Researcher: How does an antibody grip a patch of greasy, largely aromatic side chains while satisfying the charges around it? The target is a Spirosoma WYL domain-containing protein, or possibly one domain of it.

Target: MMENSTLQKSLFFTIESAILDQRVIQINVQGAWRTLEPYQLGLSRQGSRKLTLYGYCRDRACVSRTNSRWQFFEIDQISRIELTTYSFLPHVSYSEQADLLHPVFFWVPTSVKACK

Starting antibody Fv: VH: QVQLQQSGAELVRPGTSVKVSCKASGYTSRRNILEWIKQRPGQGLEWIGVIFINSGGANYNEKFRVKATLTADKSSSTAYMQLSSLTSDDSAVYFCARYDFDYWGQGTLVTVSA VL: DIVMTQAAPSVPVTPGESVSISCRSSKSIDPSKLIGNVFWFLQRPGQSPQVLIYRVSERASGVPDRFSGSGSGTAFTLRISRVEAEDVGVYYCMQGDIISGTFGSGTRLEIK

Backbone model:
Amino acid sequence: MMENSTLQKSLFFTIESAILDQRVIQINVQGAWRTLEPYQLGLSRQGSRKLTLYGYCRDRACVSRTNSRWQFFEIDQISRIELTTYSFLPHVSYSEQADLLHPVFFWVPTSVKACK
Amino acid sequence: QVQLQQSGAELVRPGTSVKVSCKASGYTSRRNILEWIKQRPGQGLEWIGVIFINSGGANYNEKFRVKATLTADKSSSTAYMQLSSLTSDDSAVYFCARYDFDYWGQGTLVTVSA
Amino acid sequence: DIVMTQAAPSVPVTPGESVSISCRSSKSIDPSKLIGNVFWFLQRPGQSPQVLIYRVSERASGVPDRFSGSGSGTAFTLRISRVEAEDVGVYYCMQGDIISGTFGSGTRLEIK
Repeated sequence: MMENSTLQKSLFFTIESAILDQRVIQINVQGAWRTLEPYQLGLSRQGSRKLTLYGYCRDRACVSRTNSRWQFFEIDQISRIELTTYSFLPHVSYSEQADLLHPVFFWVPTSVKACK
Repeated sequence: QVQLQQSGAELVRPGTSVKVSCKASGYTSRRNILEWIKQRPGQGLEWIGVIFINSGGANYNEKFRVKATLTADKSSSTAYMQLSSLTSDDSAVYFCARYDFDYWGQGTLVTVSA
Repeated sequence: DIVMTQAAPSVPVTPGESVSISCRSSKSIDPSKLIGNVFWFLQRPGQSPQVLIYRVSERASGVPDRFSGSGSGTAFTLRISRVEAEDVGVYYCMQGDIISGTFGSGTRLEIK
């Protein structure tokens, strides 16, 4: 079940909260649920500059070009989101480099200086 | 209760820069996201850009990407807009507004006078 | 980039009657998506703009039910029934998605 305009606004701010609170989320993309540690929300550098979520996917079903658990999800492709009660610490392989998304609007807090 | 208080009117010379401010108060939010809008005298509204106060991230209307620089001070919940290389075309009222446009600042008049 | 066009720079109206103000987008807008947010604003003389409608048809808090928005695809309309003197001002449509925005050129509502 999907709420049109309210869902998209709620989706944006649920992602923001999850990033800032370091909460694990579940997202539905093209009918498939993914369990994700969300790290950044910003605009993609490649393609059409779409609002894009960057995160670490915990599921075995995760697929990427680099055979990596680090995934980009365009917000327009996310039909549902659930905030879980689980939290995460930044993964050791996480990079805060700005040229992954440009600009980045939200990113996980870290014990190391956050990049603007 | 929610207020967006903008800095006072500016009278400036061509070729200089000006920095105007918008202080958000009356709410505590991790969604402290402000929009900037230009209105020349007797003319319509133009969207300049958005600033995410808590992260400092910004995005711009391409028309204003070189003209405007958006910054923020998270601790004071204040957004700033610097306009560079001023010309008479930059003479306008500049508004800040919350991202849903439910609250607007009172506007800051910038007059560029040769 | 989306361009929002308000072809009529002004619209005369007799108090108590209804009026429609039109806005067209250069690209089809889907209100179920973030980019599909179409706003209507009123700016009264000497005031900051105020939002009337968001997401094509949703009235903002405190806006009378005589204001209604509609549209789909590339064509959007603000309808004002039983126009009152306080409705005088310039009406703007806008497409926005939090991180971007494009205003129409505005339509002045004039009492004749």

Modeller: All structures and outcomes here come from computation, not measurement. Numbering is sequential along each chain; antibody residues are marked heavy or light, and the rest are the target's. The site combines helical F12 and F13 with strand residues F105, F106 and W107, bordered by charged K9, E16, D21 and R49.

Researcher: The first step is heavy G57A, in CDR-H2, where glycine only grazes V104 and F105.

Modeller: It is predicted to strengthen binding and becomes the working design. The added methyl rests against F105, probably filling a small gap.

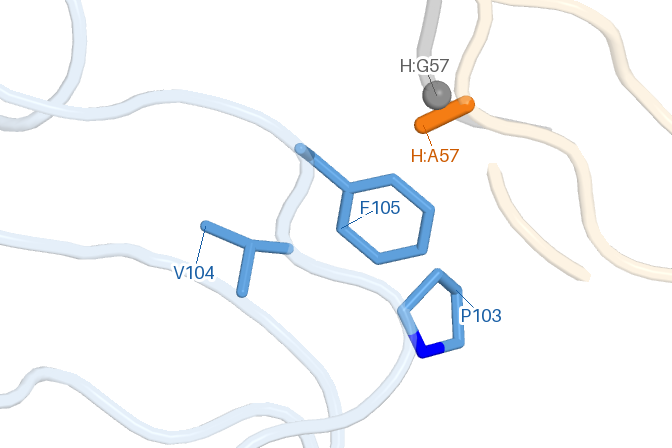
Heavy G57A near P103, V104 and F105, with the old side chain gray, the new orange and target residues blue. In every panel, a dashed line is a polar contact in that particular model; a bond that most other predictions lack is treated as absent in the text.

Researcher: What about heavy F52W? That CDR-H2 phenylalanine lies against F12, F105 and F106.

Modeller: The modelled interaction gets weaker, so phenylalanine stays. Tryptophan touches the same residues, leaving the loss unexplained, though its larger ring may fit less comfortably.

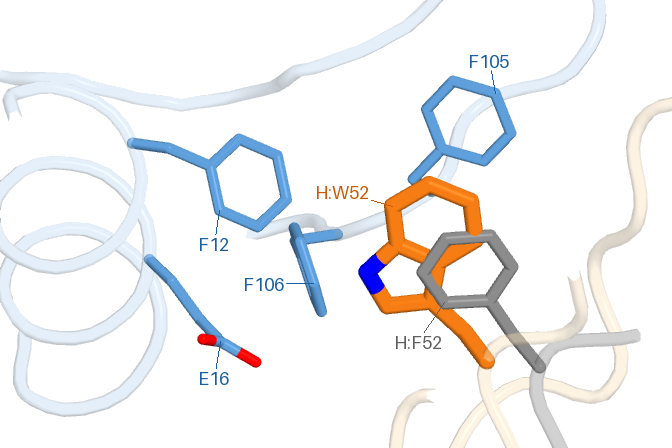
Heavy F52W with F12, E16, F105 and F106.

Researcher: And light R55K, where the CDR-L2 arginine leans on T6?

Modeller: That is predicted to be neutral and isn't kept. Lysine also meets T6, so either long, positive side chain seems adequate.

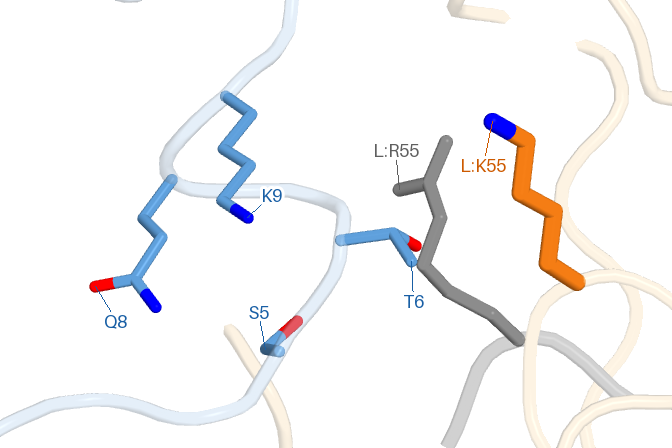
Light R55K with S5, T6, Q8 and K9.

Researcher: Heavy R31, in CDR-H1, contacts F13 and forms a salt bridge with E16. How does heavy R31Y fare?

Modeller: It is inferior by the score and is dropped. Tyrosine touches E3, L7 and F13 in a shifted pose. Losing the salt bridge may contribute, as may heavy I33 and heavy Y99 leaving F13.

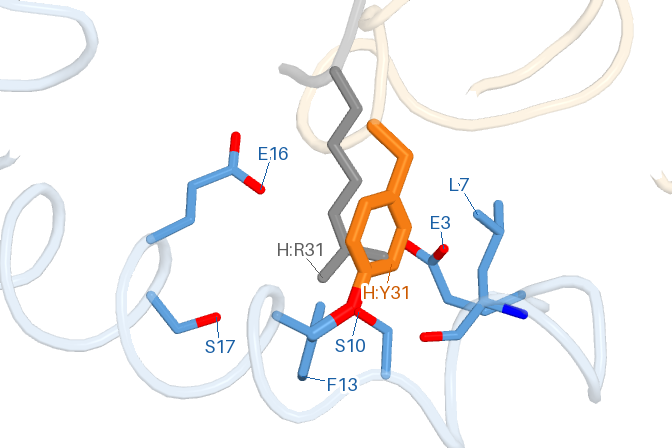
Heavy R31Y with E3, L7, S10, F13, E16 and S17.

Researcher: Heavy F52V puts a small, branched residue against F12, F105 and F106.

Modeller: That is predicted to diminish binding, so the working design stands. Valine retains only F105 and the antibody shifts, presumably because valine cannot span the aromatic cluster.

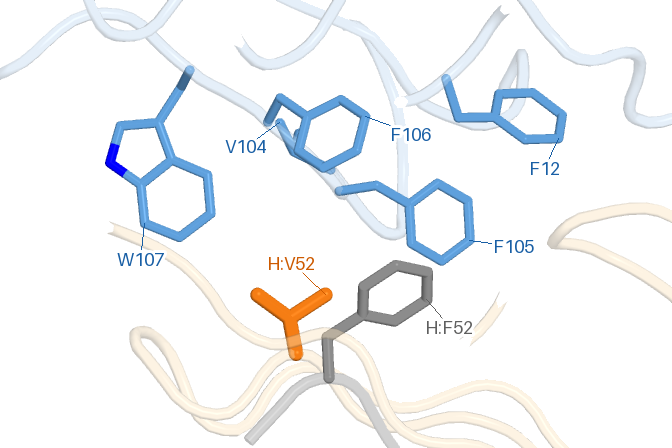
Heavy F52V with F12, V104, F105, F106 and W107.

Researcher: Heavy S55, in CDR-H2, hydrogen-bonds to the F105 backbone and touches W107. What does heavy S55N do?

Modeller: The modelled interaction gets stronger, and the swap is carried forward. Asparagine preserves both contacts, perhaps with better geometry. Heavy N59 gains P103, although heavy R31 loses its salt bridge to E16.

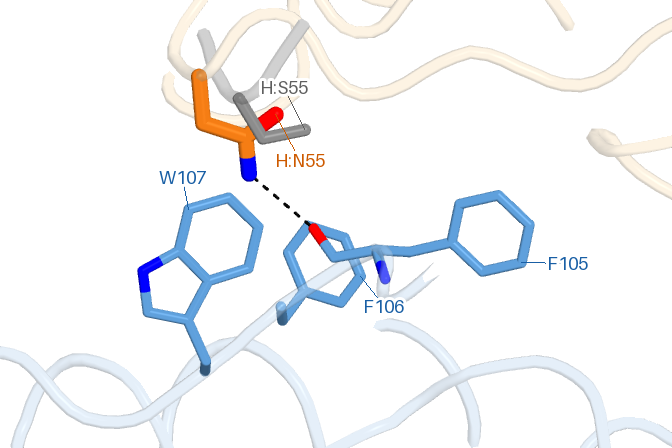
Heavy S55N with F105, F106 and W107.

Researcher: Next is heavy R31V + light L34R + light I35L. Heavy R31 touches F13; in CDR-L1, light L34 meets Q8 and F12, and light I35 brushes D76.

Modeller: The set is predicted to be strongly deleterious and is discarded. No reliable binding arrangement emerges, so the blame cannot be placed on any one swap.

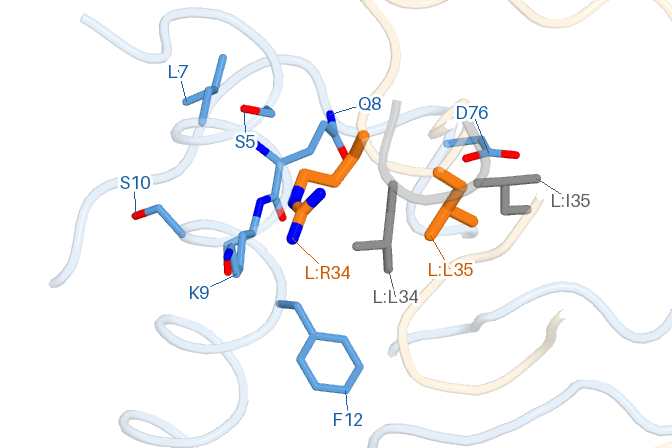
Light L34R and light I35L, overlaid on the earlier pose, with S5, L7, Q8, K9, S10, F12 and D76.

Researcher: Consider heavy S29K + heavy I33Y + light I99V. In CDR-H1, heavy S29 has no stable contact and heavy I33 touches F13. Light I99, in CDR-L3, meets L43 and F105.

Modeller: Together they are predicted to boost binding, and all join the working design. Heavy Y33 lies against F12, F13, E16 and F106 and hydrogen-bonds to E16. Heavy K29 skims E16, while light V99 contacts L51 and F105. The tyrosine plausibly helps, but this step cannot apportion credit.

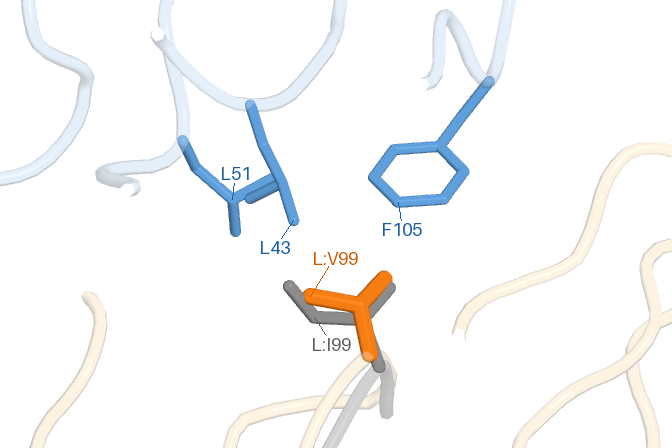
Light I99V with L43, L51 and F105.

Researcher: Then heavy Y33L, replacing the residue that links F12, F13, E16 and F106?

Modeller: Leucine is inferior by the score, so tyrosine remains. Only the F13 contact survives, suggesting that the ring's reach, its hydroxyl or both matter here.

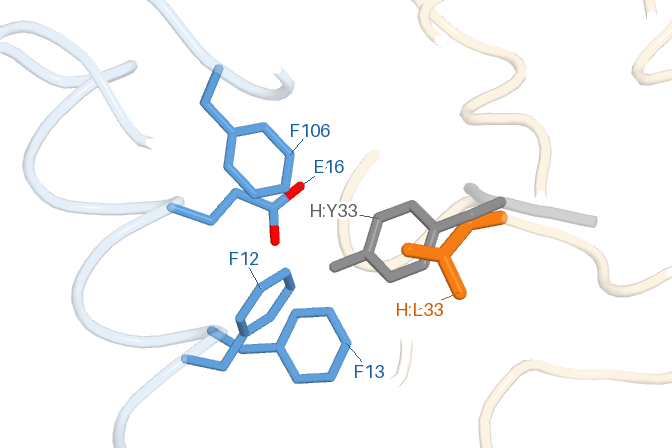
Heavy Y33L with F12, F13, E16 and F106.

Researcher: Take light P31N + light L34N + light I98T. The backbone of light P31 hydrogen-bonds to Q8, light L34 now contacts L11 and I75, and light I98, in CDR-L3, touches F12.

Modeller: They are predicted to weaken binding sharply and are left out. The complex has no trustworthy pose. Making these nonpolar positions polar together may sacrifice too much hydrophobic contact.

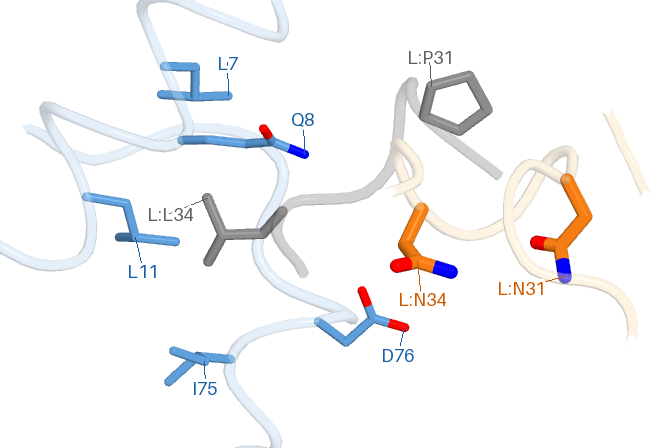
Light L34N and light P31N, overlaid on the earlier pose, with L7, Q8, L11, I75 and D76.

Researcher: Heavy F52M offers F12, F105 and F106 a flexible chain in place of a ring.

Modeller: The modelled interaction gets much weaker, and phenylalanine is retained. Methionine reaches F105 and F106 but misses F12. With tryptophan and valine, this suggests the site prefers phenylalanine's particular size and shape.

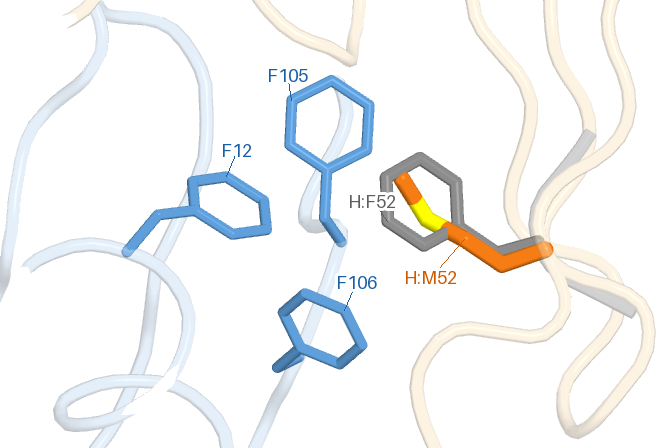
Heavy F52M with F12, F105 and F106.

Researcher: What of light I35L alone? The isoleucine currently rests on L51.

Modeller: It is far inferior by the score and isn't adopted. Leucine contacts I75 and D76 instead, the pose moves, and heavy Y99 loses F13. Altered branching may reposition the loop, with effects across the interface.

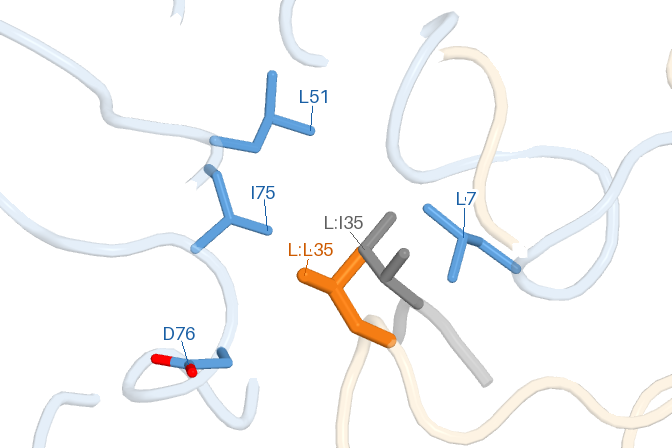
Light I35L with L7, L51, I75 and D76.

Researcher: Now light L34G + light G36R + light N37D, all in CDR-L1. The leucine touches L11 and I75, the glycine grazes Q8, and the asparagine has no lasting contact.

Modeller: The combination is predicted to be neutral, leaving the working design unchanged. Light G34 makes only glancing contacts and light R36 finds no steady partner, but light D37 forms a salt bridge with K9. Gains and losses may cancel.

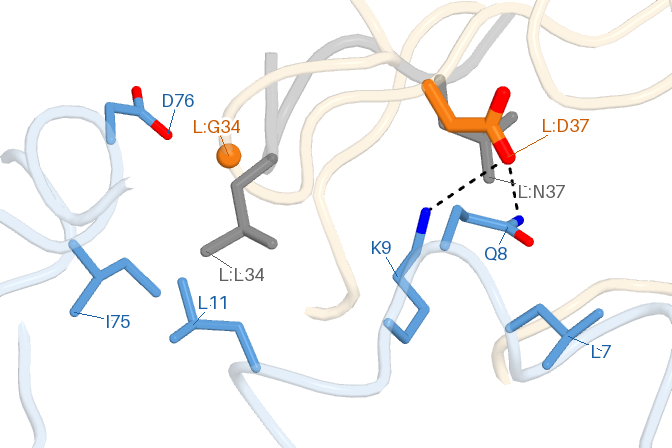
Light L34G and light N37D with L7, Q8, K9, L11, I75 and D76.

Researcher: How about heavy R30P + heavy R31K + light I98L? Heavy R30 lies along E16, S17 and L20, hydrogen-bonding to S17 and pairing with D21. Heavy R31 touches F13 and makes a backbone hydrogen bond with E16; light I98 meets F12.

Modeller: These are predicted to diminish binding greatly and are set aside. No dependable pose is found. Proline cannot reproduce arginine's polar contacts, a possible cause, though the swaps aren't separated.

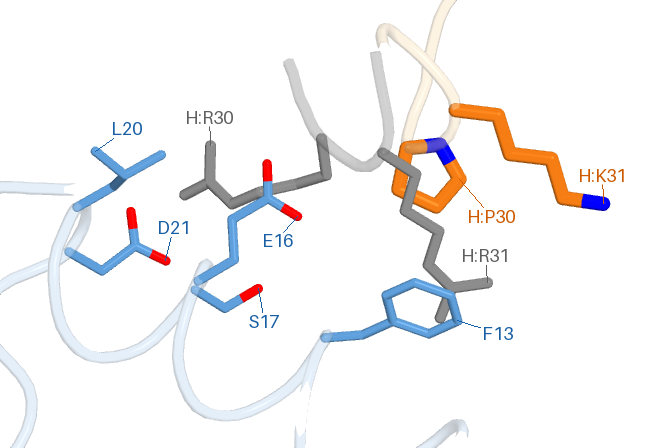
Heavy R30P and heavy R31K, overlaid on the earlier pose, with F13, E16, S17, L20 and D21.

Researcher: And light L34M, at the position touching L11 and I75?

Modeller: By the score it is about level, so leucine stays. Methionine contacts F12 and I75, and its backbone hydrogen-bonds to D76, apparently an even trade.

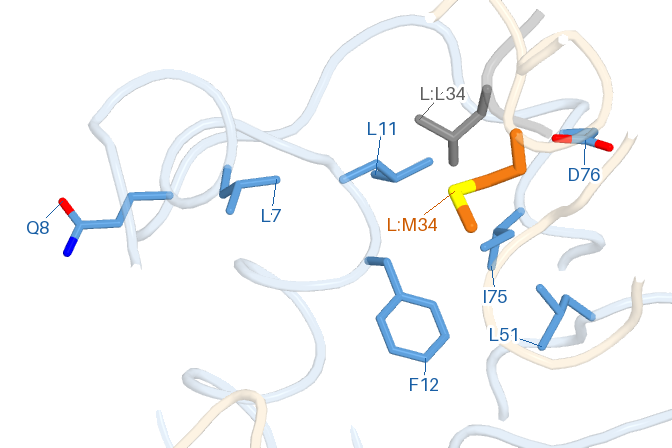
Light L34M with L7, Q8, L11, F12, L51, I75 and D76.

Researcher: What about heavy R31F + heavy F52L + heavy A58L? Heavy R31 engages F13 and E16, heavy F52 meets F12, F105 and F106, and heavy A58 brushes P103 and F105.

Modeller: They are predicted to be highly deleterious and aren't kept. The pose is too uncertain to read. Losing heavy F52 is a reasonable suspect given its single swaps, but the others could contribute.

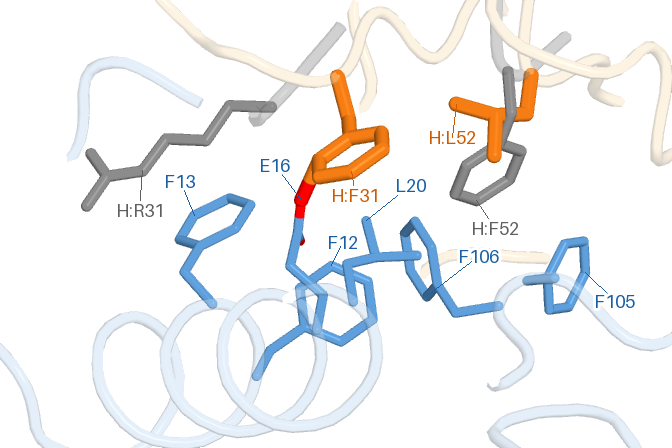
Heavy R31F and heavy F52L with F12, F13, E16, L20, F105 and F106.

Researcher: Which design is best overall?

Modeller: The one carrying heavy S29K + heavy I33Y + heavy S55N + heavy G57A + light I99V. It is far superior to the start by the score, with a confidently predicted interface.

Final design: VH: QVQLQQSGAELVRPGTSVKVSCKASGYTKRRNYLEWIKQRPGQGLEWIGVIFINNGAANYNEKFRVKATLTADKSSSTAYMQLSSLTSDDSAVYFCARYDFDYWGQGTLVTVSA VL: DIVMTQAAPSVPVTPGESVSISCRSSKSIDPSKLIGNVFWFLQRPGQSPQVLIYRVSERASGVPDRFSGSGSGTAFTLRISRVEAEDVGVYYCMQGDIVSGTFGSGTRLEIK

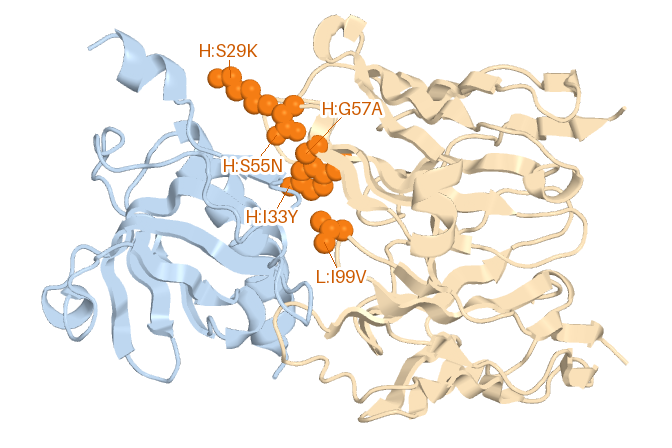
The final complex, target pale blue and antibody pale orange, with side chains that differ from the start as orange spheres.

Researcher: So what does this target want?

Modeller: The predictions favor phenylalanine at heavy 52 and tyrosine at heavy 33 against the aromatic cluster, with the tyrosine also bonding to E16. Along the strand, they favor asparagine at heavy 55 for the F105 backbone and alanine at heavy 57 for its ring. The arginines at heavy 30 and 31 are worth keeping against the helix, as are nonpolar light I98 and light V99, although only heavy 31 among these was changed alone. Light 35 prefers isoleucine to leucine, while light 34 and light 55 allow some latitude. Avoid reshaping heavy 52, shrinking heavy 33, putting tyrosine at heavy 31, or assuming that a similar side chain will preserve the pose.